The target was the bacterial integration host factor subunit beta: MIETPKKKPEVPKSVLIKRIADKETRLPNKVVAEVVTEMLNHVVGTLARGEHMEVRGFGSLKLRHRARRCARNPKTGEPVEMDCKCVPHFKPGKGLREAVK
The starting binder was an antibody Fv, with its heavy (H:) and light (L:) chains each numbered sequentially: VH: EVKLQESGPSLVKPSQTLSLTCSVTGDSITNGGWSWIRQFPGNRLEYMGFVAKDGRTGYNPSLKSRISITRDTSKNQYYLDLNSVTTEDTAVYYCANSRLVYWGQGTTVTVSS VL: DIELTQSPATLSVTPGNSVSISCRASQSLELDEDINSLFWYQQKSHESPRLLIKYATDLESGIPSRFSGSGSGTDFTLSINSVETEDLAVYFCQQSYSFPLTFGGGTKLEIK

In silico complex, binder last:
Amino acid sequence: MIETPKKKPEVPKSVLIKRIADKETRLPNKVVAEVVTEMLNHVVGTLARGEHMEVRGFGSLKLRHRARRCARNPKTGEPVEMDCKCVPHFKPGKGLREAVK
Amino acid sequence: EVKLQESGPSLVKPSQTLSLTCSVTGDSITNGGWSWIRQFPGNRLEYMGFVAKDGRTGYNPSLKSRISITRDTSKNQYYLDLNSVTTEDTAVYYCANSRLVYWGQGTTVTVSS
Amino acid sequence: DIELTQSPATLSVTPGNSVSISCRASQSLELDEDINSLFWYQQKSHESPRLLIKYATDLESGIPSRFSGSGSGTDFTLSINSVETEDLAVYFCQQSYSFPLTFGGGTKLEIK
């Protein structure tokens, strides 16, 4: 057997908070954690209102409205759009695309 | 490797200002934040305050009217001034980086008449 | 200010045995799921403190694996598995949850 590839490390929210806290010298750890959490909450809130979020050099976030699939009404046979599904969509900016090449 | 070294007087009279210097080698002091901590007889540690990467300061409220932390980026040094000292300020004084990973050796300061 | 209460104040142990040191915070130090702003230091006689454990559980680089940290919220433990004679020191917990940063009163580990 050839060695299996080593899994790439994931960076959960907790690791992100630690990394920022380790670099931020003016803020107690509590404030760093609150800011990270609040930024993420604002992303959610912005998208939930149907608004766009844009961070220059990083990317943009918006909702896309997609019908999940058509189904038919069992009584009439007519097509029925079951549920319109909203999904978040991230469009990477130039800076991010170039940094990861 | 980052190294810190405290210097200054070992004896200060009551009501005077205690002034200490921390010399930093192995990194520029503009790349991070820097702290002062003191340790009283009996081992109790007290965080005194910091100067941040951008030059802003924060002080322990227990000391805020008496303490000043400054830096000189050209000498790669930062400083502690503690005004109006009393015998209760007798302690070992440490400089350290803001995350308290790199510490100096500590310098003993006695406040006595 | 967040008070950190350590116990016991003094602990005597025979080399090879294991010990635990307790630190209780006056309020929760939890930053988010499973991360706590609690740090452990070792201070040997006539030396400055040495960081052992970050964020309650993360072993600092270069620290022997016989040291470990556990706990969350308000209750934290430093464990030393198979104590060695070089572990003679005072041990402190420290919080960076809120300003000012504060330290526990210390636990003196004596070797019999």
Every structure here, and every change in binding, was computed by a structure prediction model scoring its own interfaces; nothing was measured.

The first candidate carried three mutations: H: arginine 56 to lysine, H: serine 98 to lysine and L: serine 37 to threonine. H:Arg56 lay against target Arg26 despite the like charge, H:Ser98 packed on target Thr25, and L:Ser37 hydrogen-bonded to target Asn29. With all three in the binder, it was predicted to be a far poorer binder than the reference, the starting design. The model could not place the variant with confidence, so its new contacts are unknown. One likely problem was the extra positive charge of H:Lys98 near target Arg26, though the three mutations were not separated.

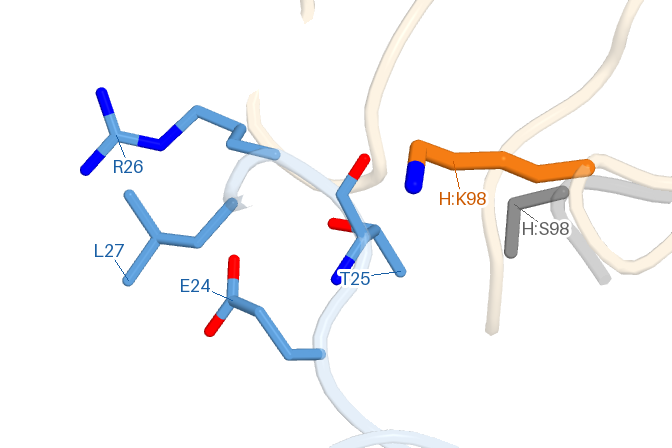
H: serine 98 to lysine, with target residues Glu24, Thr25, Arg26 and Leu27; the old side chain is gray, the new one orange and the target blue. In every panel, a dashed line is a polar contact in that particular model; a bond that most other predictions lack is treated as absent in the text.

The next candidate combined H: arginine 56 to tryptophan, L: aspartate 32 to glutamine and L: tyrosine 97 to glutamine. L:Asp32 formed a salt bridge with target Lys13 and also touched Ile17, while L:Tyr97 packed on target Lys30 and shared a backbone-to-backbone hydrogen bond with it. What this trio did, basically, was reduce predicted binding. No reliable placement emerged here either. Glutamine at L:32 offers neither a charge for Lys13 nor a greasy surface for Ile17, which may have contributed.

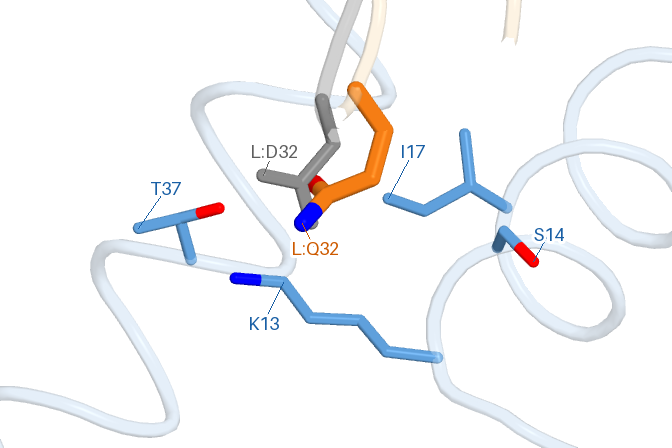
L: aspartate 32 to glutamine, with target residues Lys13, Ser14, Ile17 and Thr37.

Then came H: glycine 33 to histidine, L: tyrosine 55 to aspartate and L: aspartate 58 to tyrosine. H:Gly33 only grazed target Thr25. L:Tyr55 packed on target Lys18 and hydrogen-bonded to Asp22, and L:Asp58 held Lys18 in a salt bridge. Predicted affinity for the target worsened, and by a large margin. The variant's pose was too uncertain to read contacts from. An aspartate at L:55 would lose the aromatic ring and bring a negative charge near target Asp22, a plausible part of the loss.

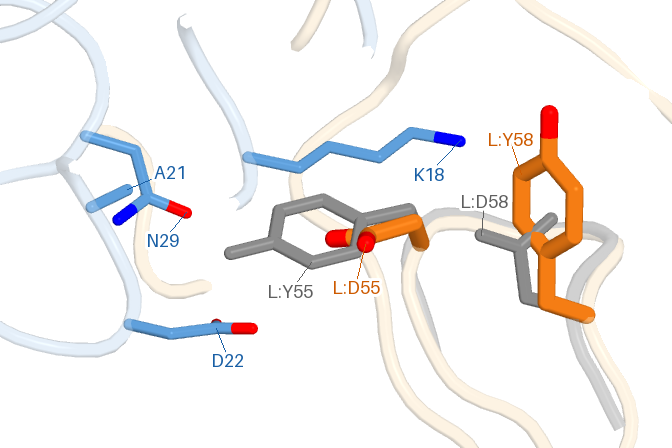
L: tyrosine 55 to aspartate and L: aspartate 58 to tyrosine, laid onto the reference pose, with target residues Lys18, Ala21, Asp22 and Asn29.

Another candidate had H: phenylalanine 50 to valine, L: serine 37 to glutamate and L: phenylalanine 39 to proline. H:Phe50 packed on target Arg26, L:Ser37 hydrogen-bonded to target Asn29, and L:Phe39 made only slight contact with that same asparagine. Introduced into the reference, the set produced a large predicted loss in binding. Again the model gave no trustworthy interface. Valine is smaller than phenylalanine and has no ring to lay against Arg26, which may be one reason among the three.

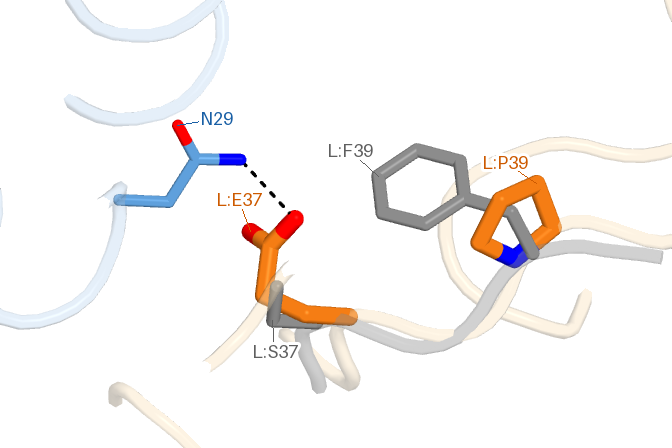
L: serine 37 to glutamate and L: phenylalanine 39 to proline, with target residue Asn29.

H: lysine 53 to asparagine was paired with L: leucine 31 to glutamate. H:Lys53 made a hydrogen bond to target Thr25 through its own backbone, and L:Leu31 packed on target Asn29 and Ala33. The pair hurt binding badly, by the model's estimate. How the variant would sit was left unresolved. Glutamate probably suited L:31 poorly, since it sets a charge where a greasy side chain had met Ala33, but the pair does not isolate it.

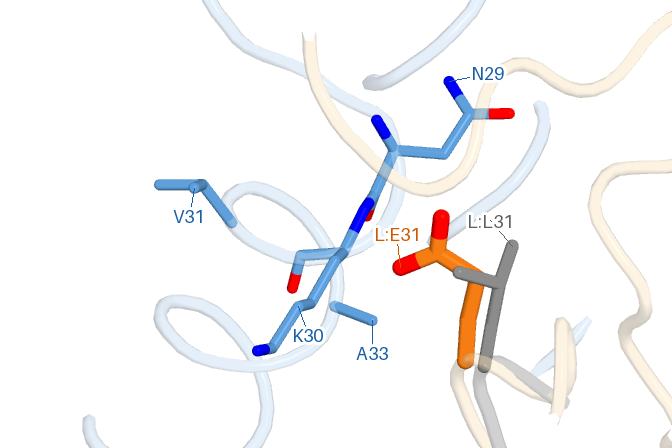
L: leucine 31 to glutamate, laid onto the reference pose, with target residues Asn29, Lys30, Val31 and Ala33.

The following candidate brought together H: arginine 56 to tyrosine, H: arginine 99 to lysine and L: aspartate 32 to isoleucine. H:Arg56 faced the like charge of target Arg26, H:Arg99 packed on target Asp22, and L:Asp32 bridged to target Lys13. With these in the binder, it was predicted to be a better binder than the reference, and it became the new reference. H:Tyr56 still packed on Arg26. The H:Lys99 side chain hydrogen-bonded to the backbone of Ala21 and Glu24 while still touching Asp22, and L:Ile32 packed on Lys13, Ser14 and Ile17. Elsewhere, H:Ser98 gained a hydrogen bond to Thr25 and L:Lys54 a salt bridge with Asp22, while L:Ile35 lost its contact with Ile17. Relief of the clash of charges at Arg26 may have helped, though the credit is shared.

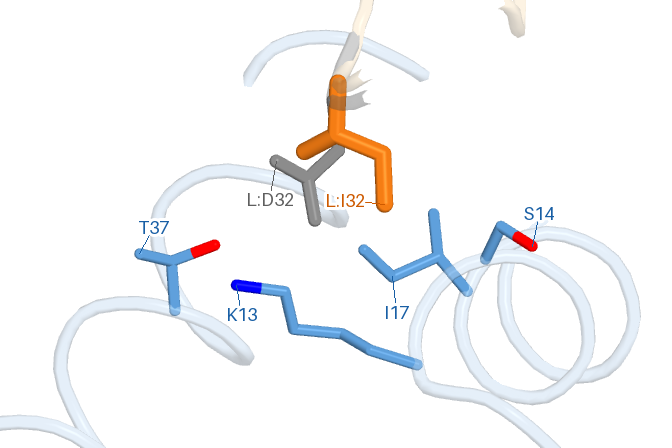
L: aspartate 32 to isoleucine, with target residues Lys13, Ser14, Ile17 and Thr37.

A single mutation followed, H: tyrosine 56 to arginine, at the ring packed on target Arg26. What it did, basically, was reduce predicted binding. H:Arg56 still packed on Arg26, but with the like charge restored, the likeliest reason for the loss. H:Lys53 gained a backbone hydrogen bond to Thr25, while H:Phe50 lost its packing on Thr25, H:Ser98 its hydrogen bond there, and L:Ser37 its packing on Asn29.

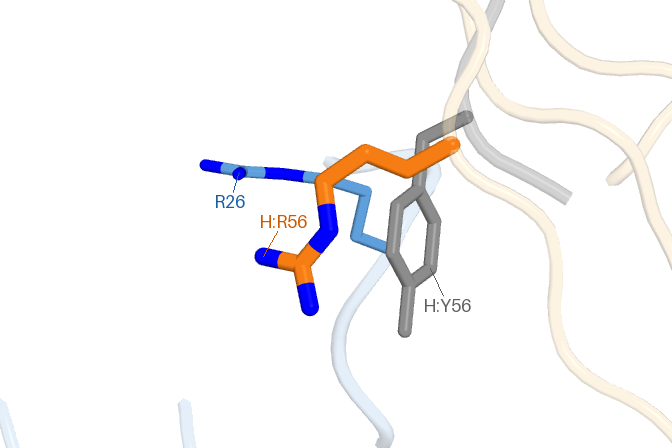
H: tyrosine 56 to arginine, with target residue Arg26.

L: leucine 31 to threonine was also tried alone, where leucine packed on target Asn29 and Ala33. Predicted affinity for the target worsened. The model offered no dependable pose. Threonine is smaller and more polar, so it probably gave Ala33 less greasy surface.

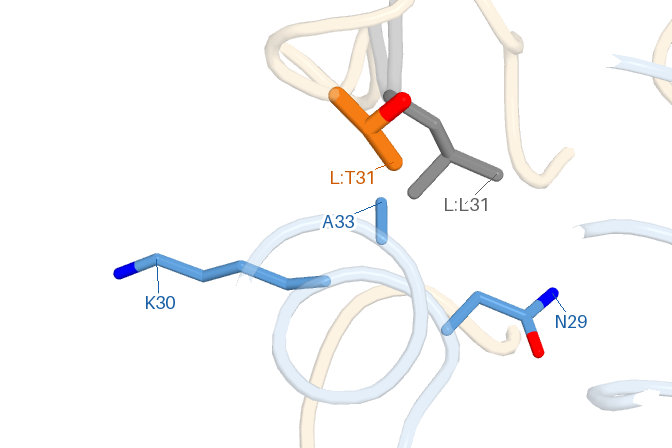
L: leucine 31 to threonine, with target residues Asn29, Lys30 and Ala33.

Next were H: tyrosine 56 to phenylalanine, H: lysine 99 to tryptophan and L: aspartate 58 to asparagine. H:Tyr56 packed on target Arg26, H:Lys99 hydrogen-bonded to the backbone of target Ala21 and Glu24 beside Asp22, and L:Asp58 formed a salt bridge with target Lys18. Introduced into the reference, they produced a large predicted loss in binding. The variant's contacts could not be read with any confidence. Tryptophan lacks the positive charge that suits Asp22, a likely contributor, though not an isolated one.

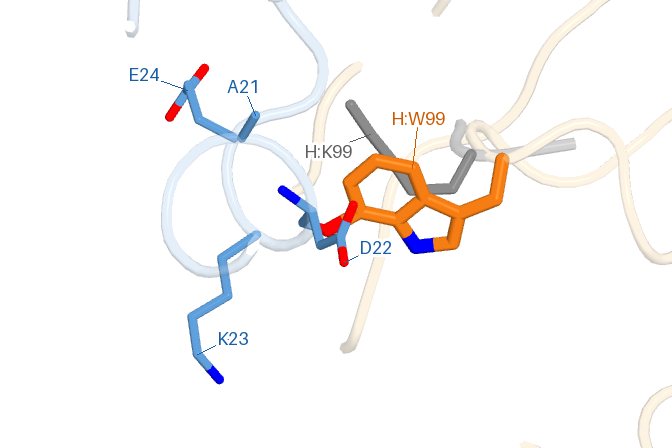
H: lysine 99 to tryptophan, with target residues Ala21, Asp22, Lys23 and Glu24.

L: isoleucine 35 to leucine came by itself, at a side chain packed on target Ser14 and Lys18. The mutation was predicted to help binding, and the candidate became the reference. L:Leu35 packed on Ser14, Lys18 and also Ile17, and this added greasy contact is the probable reason. L:Leu31 gained packing on Lys30, while L:Ser37 lost its packing on Asn29.

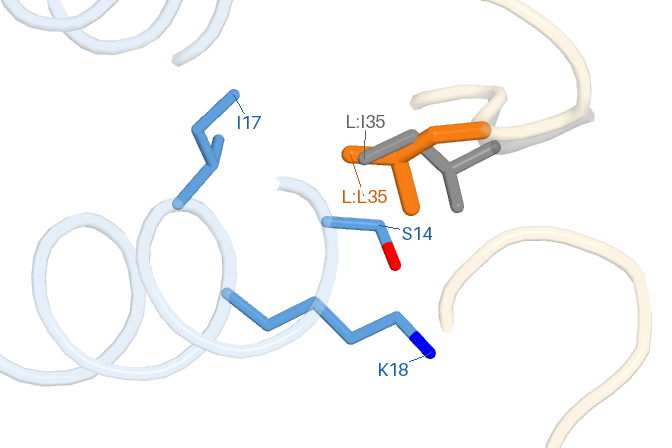
L: isoleucine 35 to leucine, with target residues Ser14, Ile17 and Lys18.

Three mutations then went in together: H: tyrosine 56 to threonine, L: aspartate 58 to tyrosine and L: phenylalanine 99 to tyrosine. H:Tyr56 packed on target Arg26, L:Asp58 bridged to target Lys18, and L:Phe99 lightly touched target Pro28. The model put this candidate about on par with the reference, which stayed in place. H:Thr56 still packed on Arg26, and L:Tyr58 packed on Lys18 without the salt bridge. The L:Tyr99 side chain hydrogen-bonded to the backbone of Arg26 and packed on Leu27 and Pro28. L:Ser37 regained packing on Asn29, and L:Leu31 lost Lys30. The new contacts at L:99 may have offset the lost salt bridge.

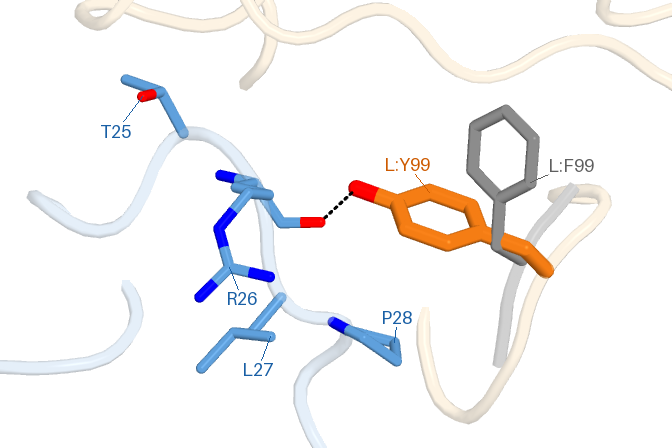
L: phenylalanine 99 to tyrosine, with target residues Thr25, Arg26, Leu27 and Pro28.

H: phenylalanine 50 to tryptophan was joined by L: phenylalanine 39 to tyrosine. H:Phe50 packed on target Thr25 and Arg26, and L:Phe39 scarcely met target Asn29. What the pair did, basically, was boost predicted binding, and the candidate became the reference. The H:Trp50 side chain hydrogen-bonded to the backbone of Thr25, and L:Tyr39 hydrogen-bonded to Asn29. H:Lys53 regained its backbone hydrogen bond to Thr25 and packed there, while H:Ser98 lost its contacts with that residue. Both new rings carry a polar group that phenylalanine lacks, which probably helped, but their shares are unknown.

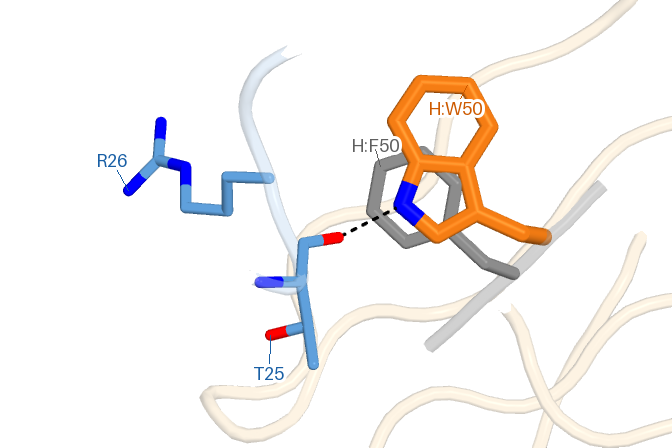
H: phenylalanine 50 to tryptophan, with target residues Thr25 and Arg26.

The next set was H: lysine 53 to tyrosine, L: isoleucine 32 to aspartate and L: leucine 35 to phenylalanine. H:Lys53 met target Thr25 through packing and its backbone hydrogen bond, L:Ile32 packed on target Lys13, Ser14 and Ile17, and L:Leu35 on Ser14, Ile17 and Lys18. With these in the binder, it was predicted to be a far poorer binder than the reference. H:Tyr53 only skimmed Thr25 and Arg26. L:Asp32 regained the salt bridge with Lys13 but lost Ile17, and L:Phe35 lost Ser14. L:Tyr55 gained a hydrogen bond to the backbone of Lys18. The restored salt bridge apparently did not make up for the contacts lost across the set.

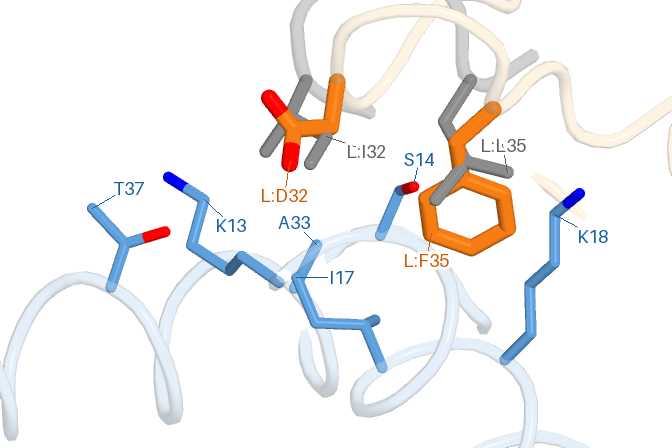
L: leucine 35 to phenylalanine and L: isoleucine 32 to aspartate, with target residues Lys13, Ser14, Ile17, Lys18, Ala33 and Thr37.

H: alanine 52 to glutamine, H: lysine 99 to asparagine and L: leucine 35 to glutamate were combined next. H:Ala52 packed on target Thr25 and Arg26, H:Lys99 hydrogen-bonded to the backbone of target Ala21 and Glu24, and L:Leu35 lay over target Ile17. Predicted affinity for the target worsened greatly. No interface could be assigned with confidence. Glutamate would put a charge against Ile17, and asparagine would drop the positive charge near Asp22; either could have contributed.

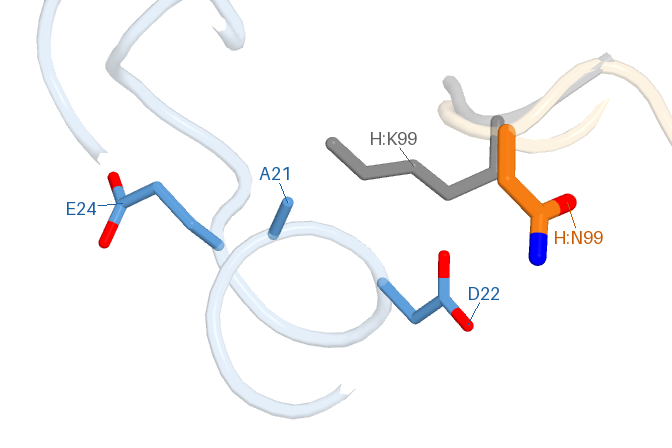
H: lysine 99 to asparagine, laid onto the reference pose, with target residues Ala21, Asp22 and Glu24.

L: leucine 35 to glycine tested that light-chain position alone, where leucine packed on target Ser14, Ile17 and Lys18. Introduced into the reference, it produced a large predicted loss in binding. The resulting pose was not reliable, but glycine has no side chain to cover Ile17, which probably explains much of the drop.

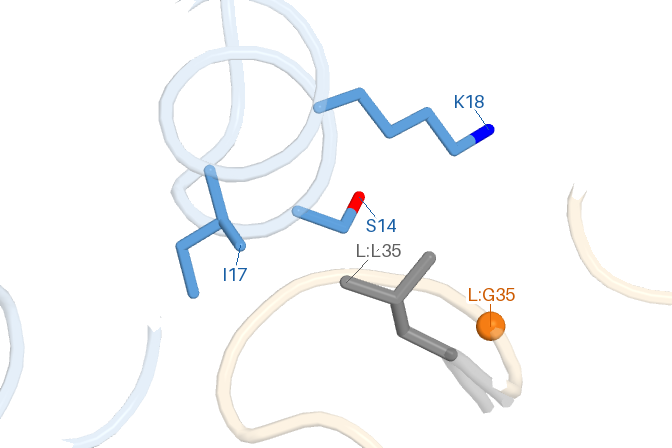
L: leucine 35 to glycine, laid onto the reference pose, with target residues Ser14, Ile17 and Lys18.

H: glycine 33 to asparagine was combined with L: tyrosine 97 to aspartate. H:Gly33 merely brushed target Thr25, and L:Tyr97 packed on target Lys30 with a backbone-to-backbone hydrogen bond. The pair was predicted to hurt binding. H:Asn33 still only brushed Thr25, and L:Asp97 kept both kinds of contact with Lys30. The losses lay elsewhere: H:Trp50 and H:Lys53 gave up their hydrogen bonds to Thr25, and H:Ala52 its packing there. These lost contacts may account for the drop, but they do not show which mutation caused it.

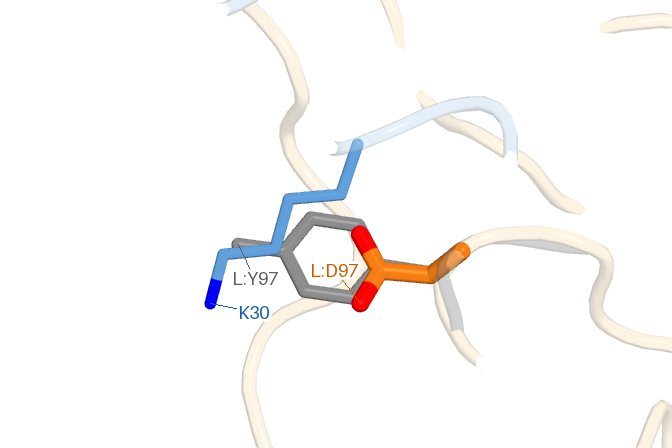
L: tyrosine 97 to aspartate, with target residue Lys30.

The best design overall was therefore the candidate that introduced H:Trp50 and L:Tyr39, on top of H:Tyr56, H:Lys99, L:Ile32 and L:Leu35. It was predicted to bind far better than the starting design, with moderate confidence in its interface: VH: EVKLQESGPSLVKPSQTLSLTCSVTGDSITNGGWSWIRQFPGNRLEYMGWVAKDGYTGYNPSLKSRISITRDTSKNQYYLDLNSVTTEDTAVYYCANSKLVYWGQGTTVTVSS VL: DIELTQSPATLSVTPGNSVSISCRASQSLELIEDLNSLYWYQQKSHESPRLLIKYATDLESGIPSRFSGSGSGTDFTLSINSVETEDLAVYFCQQSYSFPLTFGGGTKLEIK

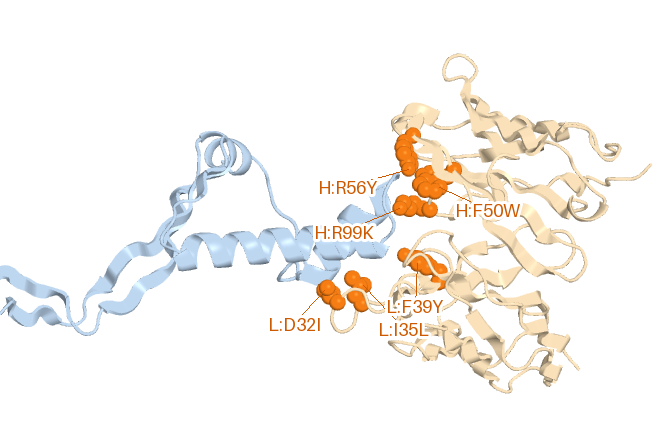
The whole final complex, with the target pale blue, the binder pale orange and the side chains that differ from the start shown as orange spheres.

The predictions favor a greasy light-chain patch over the target's helices. L:35 wants leucine, which beat isoleucine and glycine in single swaps, and L:31 wants leucine rather than threonine. Isoleucine at L:32 sat well over Lys13, Ser14 and Ile17, though it was never tested alone. Charged or polar replacements in this patch are best avoided, with the caution that several were tried only in combination.

Around target Arg26, H:56 should not be arginine: tyrosine was better in a direct swap, and threonine appeared in a candidate that held level. H:50 seems to want a large aromatic, ideally tryptophan, which can also hydrogen-bond to the backbone of Thr25. Near Asp22, H:99 favors a positive side chain, and lysine adds hydrogen bonds to the backbone of Ala21 and Glu24; tryptophan and asparagine appeared only in losing combinations. Tyrosine at L:55 and L:39 can pack or hydrogen-bond at Lys18, Asp22 and Asn29. Aspartate at L:58 pairs with Lys18, but tyrosine may be tolerated there. H:Asp54 and L:Lys54 form salt bridges with Arg26 and Asp22 and were never varied, so keeping them is the cautious choice.